# Reviewing a minibinder against a Burkholderia GNAT family N-acetyltransferase

A tryptophan following two glycines in a loop marked this site on a Burkholderia GNAT family N-acetyltransferase. Nearby, strands presented leucine and valine among charged side chains.

Target sequence: MRVRMNKSAIVAAVDGWQCFKHDLLRARAQRSNGGWANYFLLHVGSDEAGLMVLDILDRPPCAVIREIYVLPDFRQGGLGDQLLSHAQTVAERRLLRTLKLEVRPLDASTSLEWLTQWYLKRGFREDPTRPAEMIKEFAGSTVS

Starting binder, 64 residues: SSEEIMDAAYWKFYRYKQKLHRKLEALAGDGIITSSEFARILSEFEQKMYRKLEKLEKKLEKLQ

The predicted pose of the binder on its target:
Amino acid sequence: MRVRMNKSAIVAAVDGWQCFKHDLLRARAQRSNGGWANYFLLHVGSDEAGLMVLDILDRPPCAVIREIYVLPDFRQGGLGDQLLSHAQTVAERRLLRTLKLEVRPLDASTSLEWLTQWYLKRGFREDPTRPAEMIKEFAGSTVS
Amino acid sequence: SSEEIMDAAYWKFYRYKQKLHRKLEALAGDGIITSSEFARILSEFEQKMYRKLEKLEKKLEKLQ
């Protein structure tokens, strides 16, 4: 382990849940499988460090975050933020203006309250009538 | 508008599908259903919901 890290984290699209080499990540991707699912691998150097599953919907036109998960060994550097930033970039490239999610603990180390606050700090708002559902709206790009 | 009604209906279907998926994951994890049953139940739900969405869309088209 280095005292000071020089490695950059990279988020890359992959073709399906089968593309994850790390057993825990592959199992999580498989459980989130579906016809709308888009899969993203977070890696640090040669190491798989996390995943994101993003559903892209036509109706309503929005993106839904199914999973943002970072392996415990990699939870010390804002890598969740890199995945979330990538989700918004993908949504904006698809001319979408909304990210949606349902806040759920992904393992025993993540509290619902902590995760809700994490999203609130990042521009999501709670749905006042639907507990645990959160929405972030952003300006879409316009193509002239 | 008809577009707003259809968007709301598709979103409702998406939410129900996600709730069903979570229930099926729990049942499969407890050994109550097999992977084959998991897939069949989800596929049948999707087929039912798409038929309902199609009927709704046709009704809205007749009102225009």
């Amino acid at each position: 382990m280095r005292v000071r890290m020089n490695k950059s984290a990279i988020v890359a699209a992959v073709d399906g849940w089968q593309c994850f080499k790390h057993d825990l990540l592959r199992a999580r991707a498989q459980r989130s499988n579906g016809g709308w699912a888009n899969y993203f691998l977070l890696h640090v150097g040669s190491d798989e460090a996390g995943l994101m599953v993003l559903d892209i919907l036509d109706r309503p036109p929005c993106a839904v975050i199914r999973e943002i998960y970072v392996l415990p060994d990699f939870r010390q550097g804002g890598l969740g933020d890199q995945l979330l930033s990538h989700a918004q970039t993908v949504a904006e490239r698809r001319l979408l203006r909304t990210l949606k999610l349902e806040v759920r603990p992904l393992d025993a180390s993540t509290s619902l309250e902590w995760l809700t606050q994490w999203y609130l700090k990042r521009g999501f708002r709670e749905d006042p009538t639907r507990p645990a559902e959160m929405i972030k709206e952003f300006a879409g790009s316009t193509v002239s | 508008s008809s577009e707003e009604i259809m968007d709301a209906a598709y979103w409702k279907f998406y939410r129900y599908k996600q709730k069903l998926h979570r229930k099926l994951e729990a049942l499969a994890g407890d050994g109550i259903i097999t992977s084959s049953e998991f897939a069949r139940i989800l596929s049948e739900f999707e087929q039912k919901m798409y038929r309902k969405l199609e009927k709704l869309e046709k009704k809205l088209e007749k009102l225009q």

All structures and outcomes here were computed, not measured. The binder met the target mainly through its first helix. Each design made replacements in the best binder so far, called the reference.

## Met6Gln

Binder Met6 only grazed target Arg59. With glutamine there, the design came out behind in the prediction. Gln6 hydrogen-bonded to Arg59, but binder Glu57 lost its salt bridge to that arginine and binder Gln18 stopped packing against target Arg66, possibly outweighing the gain.

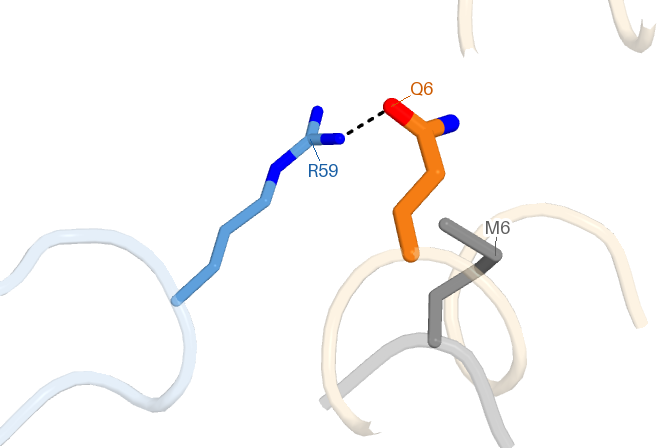
Met6Gln beside target Arg59, with the old side chain gray, the new one orange and the target blue. Dashes in these pictures mark polar contacts in a single prediction; the text follows the consensus of the predictions, so the two can differ.

## Trp11Asp, Lys17Tyr and Gln18Asp

Binder Trp11 lay against target Leu57, Pro60, Val64 and Lys100, Lys17 against target Trp36, and Gln18 hydrogen-bonded to target Arg66. The modelled interaction got far weaker, and the binder could not be placed reliably. Putting a charge on a largely nonpolar patch was a plausible cause, though no replacement was isolated.

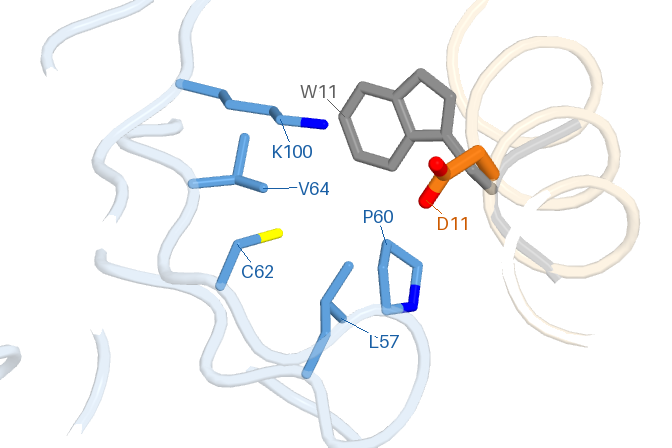
Trp11Asp laid onto the earlier pose, near target Leu57, Pro60, Val64 and Lys100.

## Glu25Arg

Binder Glu25 made little contact with target Arg31 and Arg104. Arginine was expected to enhance affinity, and this design became the reference. Arg25 packed against Arg31 and hydrogen-bonded to the backbone of target Gln30, suggesting that a hydrogen-bond donor suited this spot.

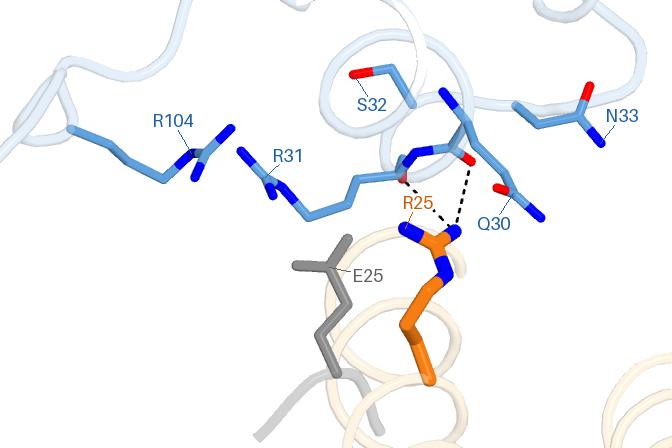
Glu25Arg beside target Gln30, Arg31 and Asn33.

## Arg22Glu

Binder Arg22 formed a salt bridge with target Glu102 while resting against the like-charged target Arg104. Reversing its charge was predicted to be tolerated, without gain, and was not kept. Glu22 paired with Arg104, apparently trading one bridge for another, and binder Arg25 lost its hydrogen bond.

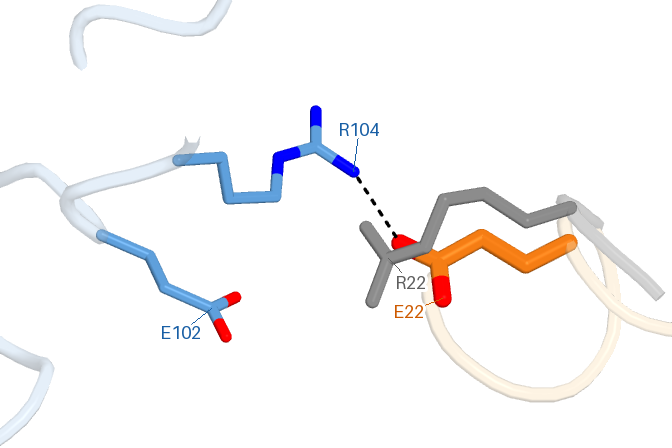
Arg22Glu with target Glu102 and Arg104.

## Asp7Glu, Trp11Tyr and His21Glu

Binder Asp7 paired with target Arg59 and touched Pro60, Trp11 covered the nonpolar patch, and His21 hydrogen-bonded to the backbone of target Asn33. This design came out ahead in the prediction, and all three replacements were carried forward.

Glu7 stayed on Pro60 while binder Glu3 took over the Arg59 bridge. Tyr11 packed against target Leu57, Pro60 and Lys100, and Glu21 only brushed target Asn33 and Arg66. Binder Gln18 and Arg25 lost hydrogen bonds, so the contacts did not readily explain the gain.

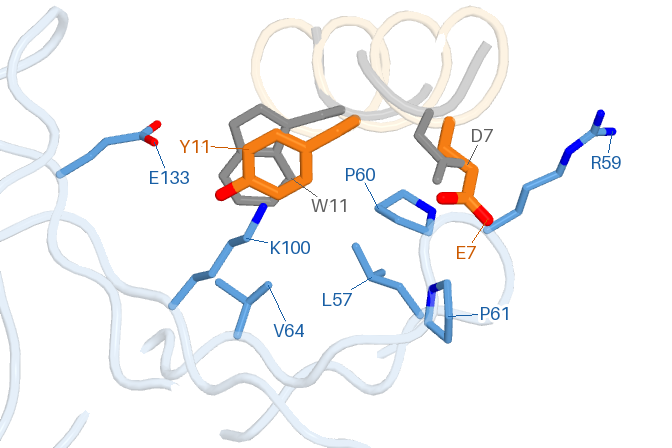
Trp11Tyr and Asp7Glu near target Leu57, Arg59, Pro60 and Lys100.

## Arg15Leu, Gln18Ala and Arg22Glu

Binder Arg15 bridged to target Glu133 beside Arg130, Gln18 leaned on target Arg66, and Arg22 bridged to target Glu102. Predicted affinity hardly moved, and the reference stood. Leu15 packed against Arg130, Ala18 scarcely reached Arg66, and Glu22 paired with target Arg104. Relief of like-charge repulsion may have offset the lost bridges.

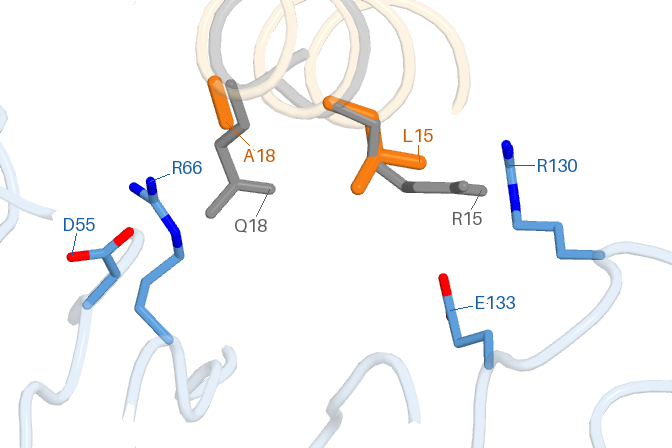
Arg15Leu and Gln18Ala with target Arg66, Arg130 and Glu133.

## Arg25Asn, Ala26Asp and Lys58Arg

Binder Arg25 rested on target Arg31, while Ala26 and the second helix's Lys58 had no lasting target contact. The design came out level in the prediction and was set aside. Asn25 retained the packing and hydrogen-bonded to the backbones of target Gln30 and Asn33. Asp26 skimmed Arg31, and Arg58 stayed off the interface. Why the added bonds brought no net benefit was unclear.

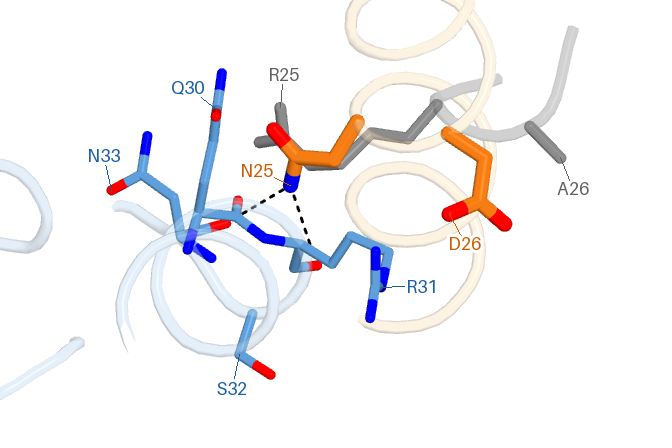
Arg25Asn and Ala26Asp beside target Gln30, Arg31 and Asn33.

## Tyr11Ile and Gln18Val

Binder Tyr11 contacted target Leu57, Pro60 and Lys100, and Gln18 contacted target Arg66. The pair was predicted to be tolerated but was not adopted. Ile11 kept only Pro60, and Val18 still met Arg66. The binder shifted, bringing its Met6 and Glu7 against target Arg59, which perhaps compensated.

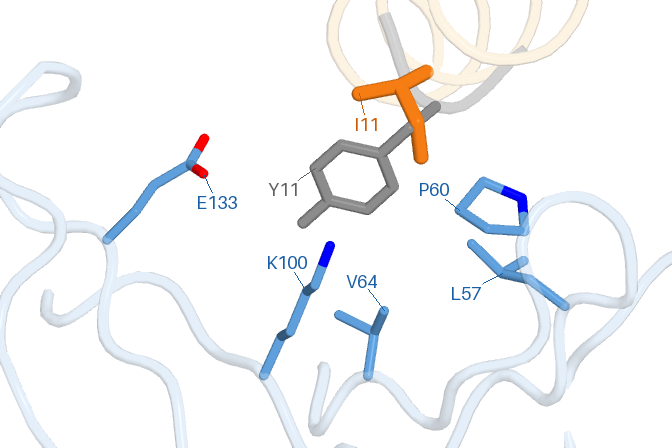
Tyr11Ile near target Leu57, Pro60 and Lys100.

## Tyr11Val

Binder Tyr11, on the patch around target Leu57, was next replaced alone. The result was expected to be a far weaker binder. Val11 hardly reached target Arg59 and Pro60. The pose shifted, and although binder Lys17 gained a bridge to target Asp55, it also neared the like-charged Arg66, while binder Gln18 and Arg22 lost packing. Valine was probably too small for the patch; the slightly larger isoleucine had fared better, but alongside another replacement.

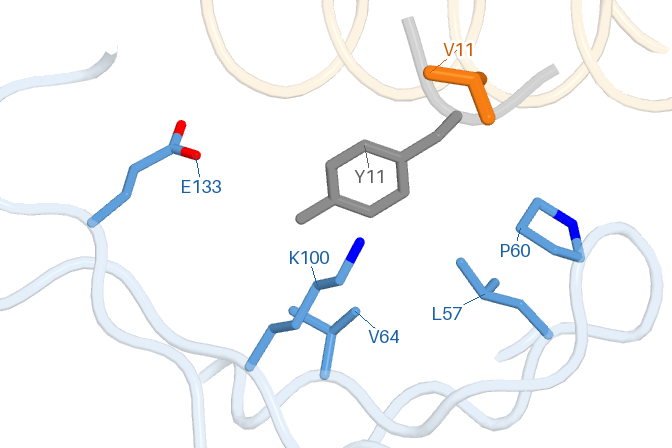
Tyr11Val near target Leu57, Pro60 and Val64.

## Gln18Ala

Binder Gln18 lay against target Arg66. Shortening it left the modelled interaction about as strong and the reference unchanged. Ala18 made only glancing contact, while binder Arg25 gained packing against target Gln30. The glutamine seemed to have contributed little.

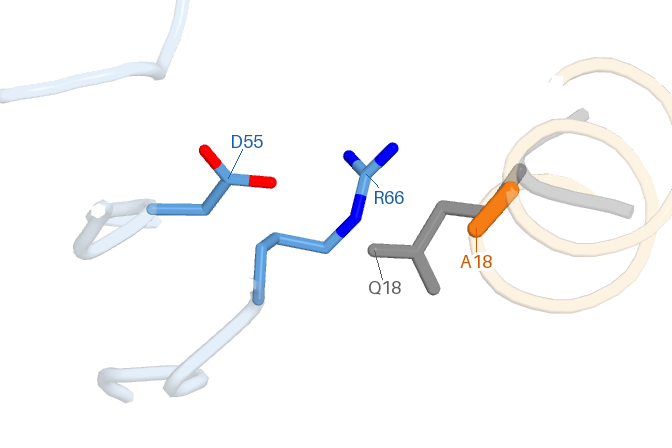
Gln18Ala with target Asp55 and Arg66.

## Glu7Gln, Arg15Lys and Gln18Ser

Binder Glu7 touched target Pro60, Arg15 lay against target Arg130 and Glu133, and Gln18 met target Arg66. Together the replacements were predicted to be very damaging. Gln7 kept Pro60, Lys15 kept the Glu133 salt bridge without arginine's packing, Ser18 grazed Arg66, and the binder moved. These modest contact changes did not account for so large a loss.

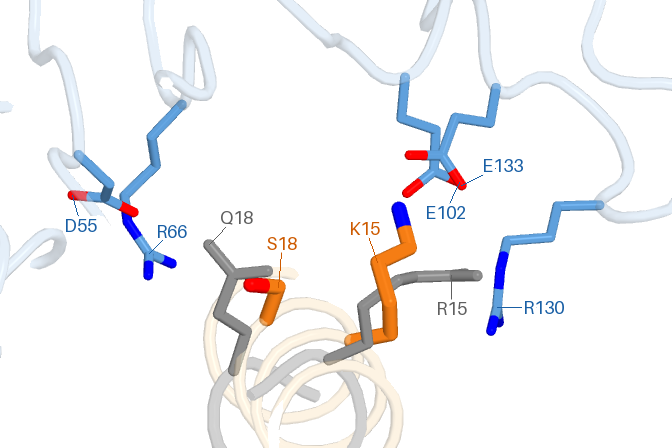
Arg15Lys and Gln18Ser with target Arg66, Arg130 and Glu133.

## Glu7Asp, Tyr11Met and Tyr14Arg

Binder Glu7 and Tyr11 shared target Pro60. Binder Tyr14 nestled among target Trp36, Asp55, Leu57 and Val64, hydrogen-bonding to Asp55. The design came out far behind in the prediction, with no dependable binding arrangement. Losing a ring that combined nonpolar packing with a hydrogen bond at position 14 may have mattered, but the other replacements could have contributed.

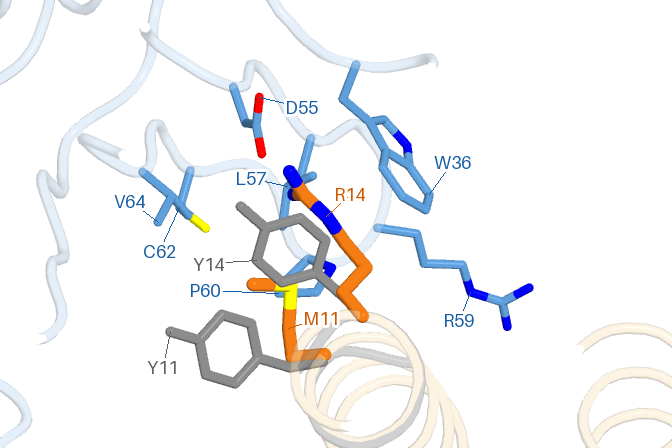
Tyr11Met and Tyr14Arg laid onto the earlier pose, near target Trp36, Asp55, Leu57 and Val64.

## Glu7Ile and Tyr11Ala

Binder Glu7 sat on target Pro60, and Tyr11 spanned target Leu57, Pro60 and Lys100. Replacing both was expected to reduce affinity greatly. Ile7 packed against target Arg59, which Ala11 only brushed. In the shifted pose, binder Arg15 lost its bridge to target Glu133. As with valine, leaving the patch uncovered was a likely reason.

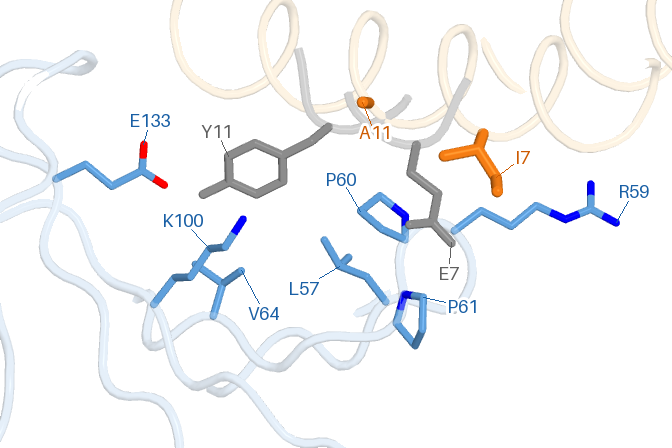
Tyr11Ala and Glu7Ile near target Leu57, Arg59 and Pro60.

## Lys17Ile, Glu21Tyr and Glu57Gln

Binder Lys17 lay on target Trp36, Glu21 lightly touched target Asn33 and Arg66, and Glu57 reached from the second helix to pair with target Arg59. The modelled interaction got weaker. Ile17 still met Trp36, Tyr21 merely skimmed Asn33, and Gln57 held no steady contact. The missing salt bridge was a possible cause, as with Met6Gln.

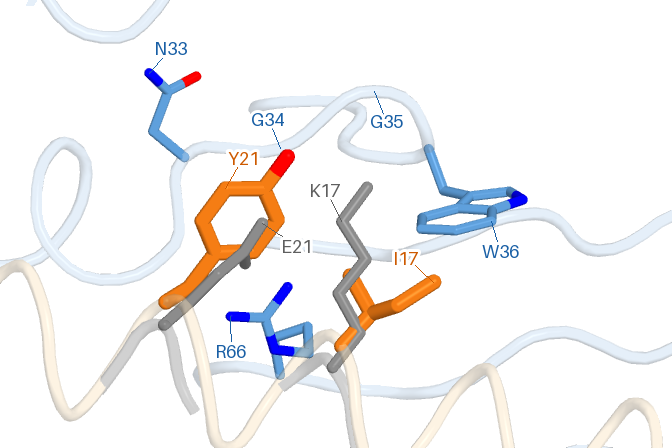
Lys17Ile and Glu21Tyr beside target Asn33, Trp36 and Arg66.

## Gln18Ala and Arg25Asn

Binder Gln18 and Arg25 packed against target Arg66 and Arg31, respectively. The combination was predicted to be advantageous and became the reference.

Ala18 barely reached Arg66, whereas Asn25 hydrogen-bonded to the backbones of target Gln30, Arg31 and Asn33, and to Gln30 through its own backbone. Binder Glu21 gained a bond to the backbone of target Gly35, and binder Arg22 left target Glu102 for Arg31 and Ser32. A short amide, able to donate and accept hydrogen bonds, probably fitted this exposed backbone, and alanine may have let the helix settle. Neither had helped in earlier designs, so the credit belonged to the pair.

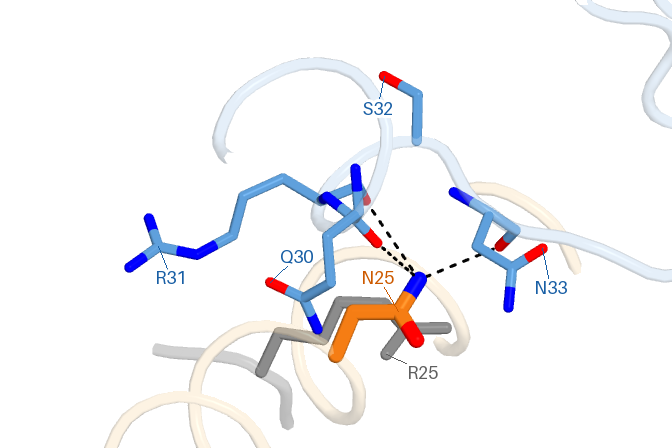
Arg25Asn with target Gln30, Arg31, Ser32 and Asn33.

## Gln47Arg

Binder Gln47, in the second helix, had no persistent target contact. Expected affinity stayed about the same, and the replacement was dropped. Arg47 likewise found no partner, which presumably explained the result.

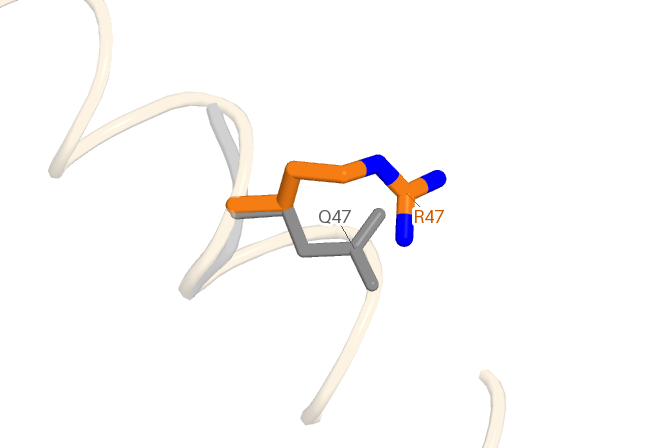
Gln47Arg, with no target residue close enough to draw.

## Glu4Ala

Binder Glu4, early in the first helix, did not steadily engage the target. Alanine was predicted to be neutral and was not retained. It formed no lasting contact either, suggesting a position outside the interface.

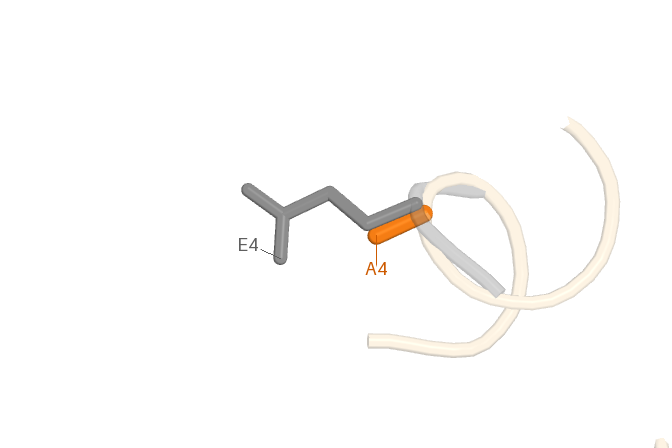
Glu4Ala, with no target residue near enough to show.

## Asp7Glu, Trp11Tyr, Gln18Ala, His21Glu and Glu25Asn together

The best design carried these five replacements. It was expected to be a far stronger binder than the start, and its interface was modelled with confidence.

Final sequence: SSEEIMEAAYYKFYRYKAKLERKLNALAGDGIITSSEFARILSEFEQKMYRKLEKLEKKLEKLQ

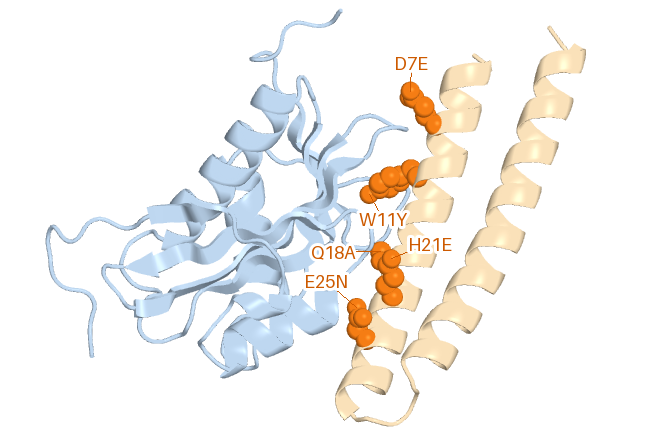
The final complex, with the target pale blue, the binder pale orange and side chains that differ from the start as orange spheres.

The predictions favored a helix with large side chains on the target's nonpolar patch. Binder Tyr14 joined target Trp36, Leu57 and Val64 and bonded to Asp55, though it was never replaced alone. Binder Tyr11 covered target Leu57, Pro60 and Lys100 and finally also bonded to Glu133. Isoleucine was tolerated there alongside Val18. On the flanks, binder Tyr10 rested on target Arg59 and Lys17 on target Trp36.

Farther along, the predictions favored binder Asn25 against the target backbone from Gln30 to Asn33, combined with a small Ala18. Salt bridges completed the modelled interface, linking binder Glu3, Arg15, Glu21 and Arg22 to target Arg59, Glu102, Arg66 and Glu67, respectively.

They disfavored small side chains at binder position 11 and glutamine at 6. Combinations that put charge at 11 or 14, neutralized Glu57, or joined Gln7, Lys15 and Ser18 also fared poorly, although no single replacement in them could be blamed.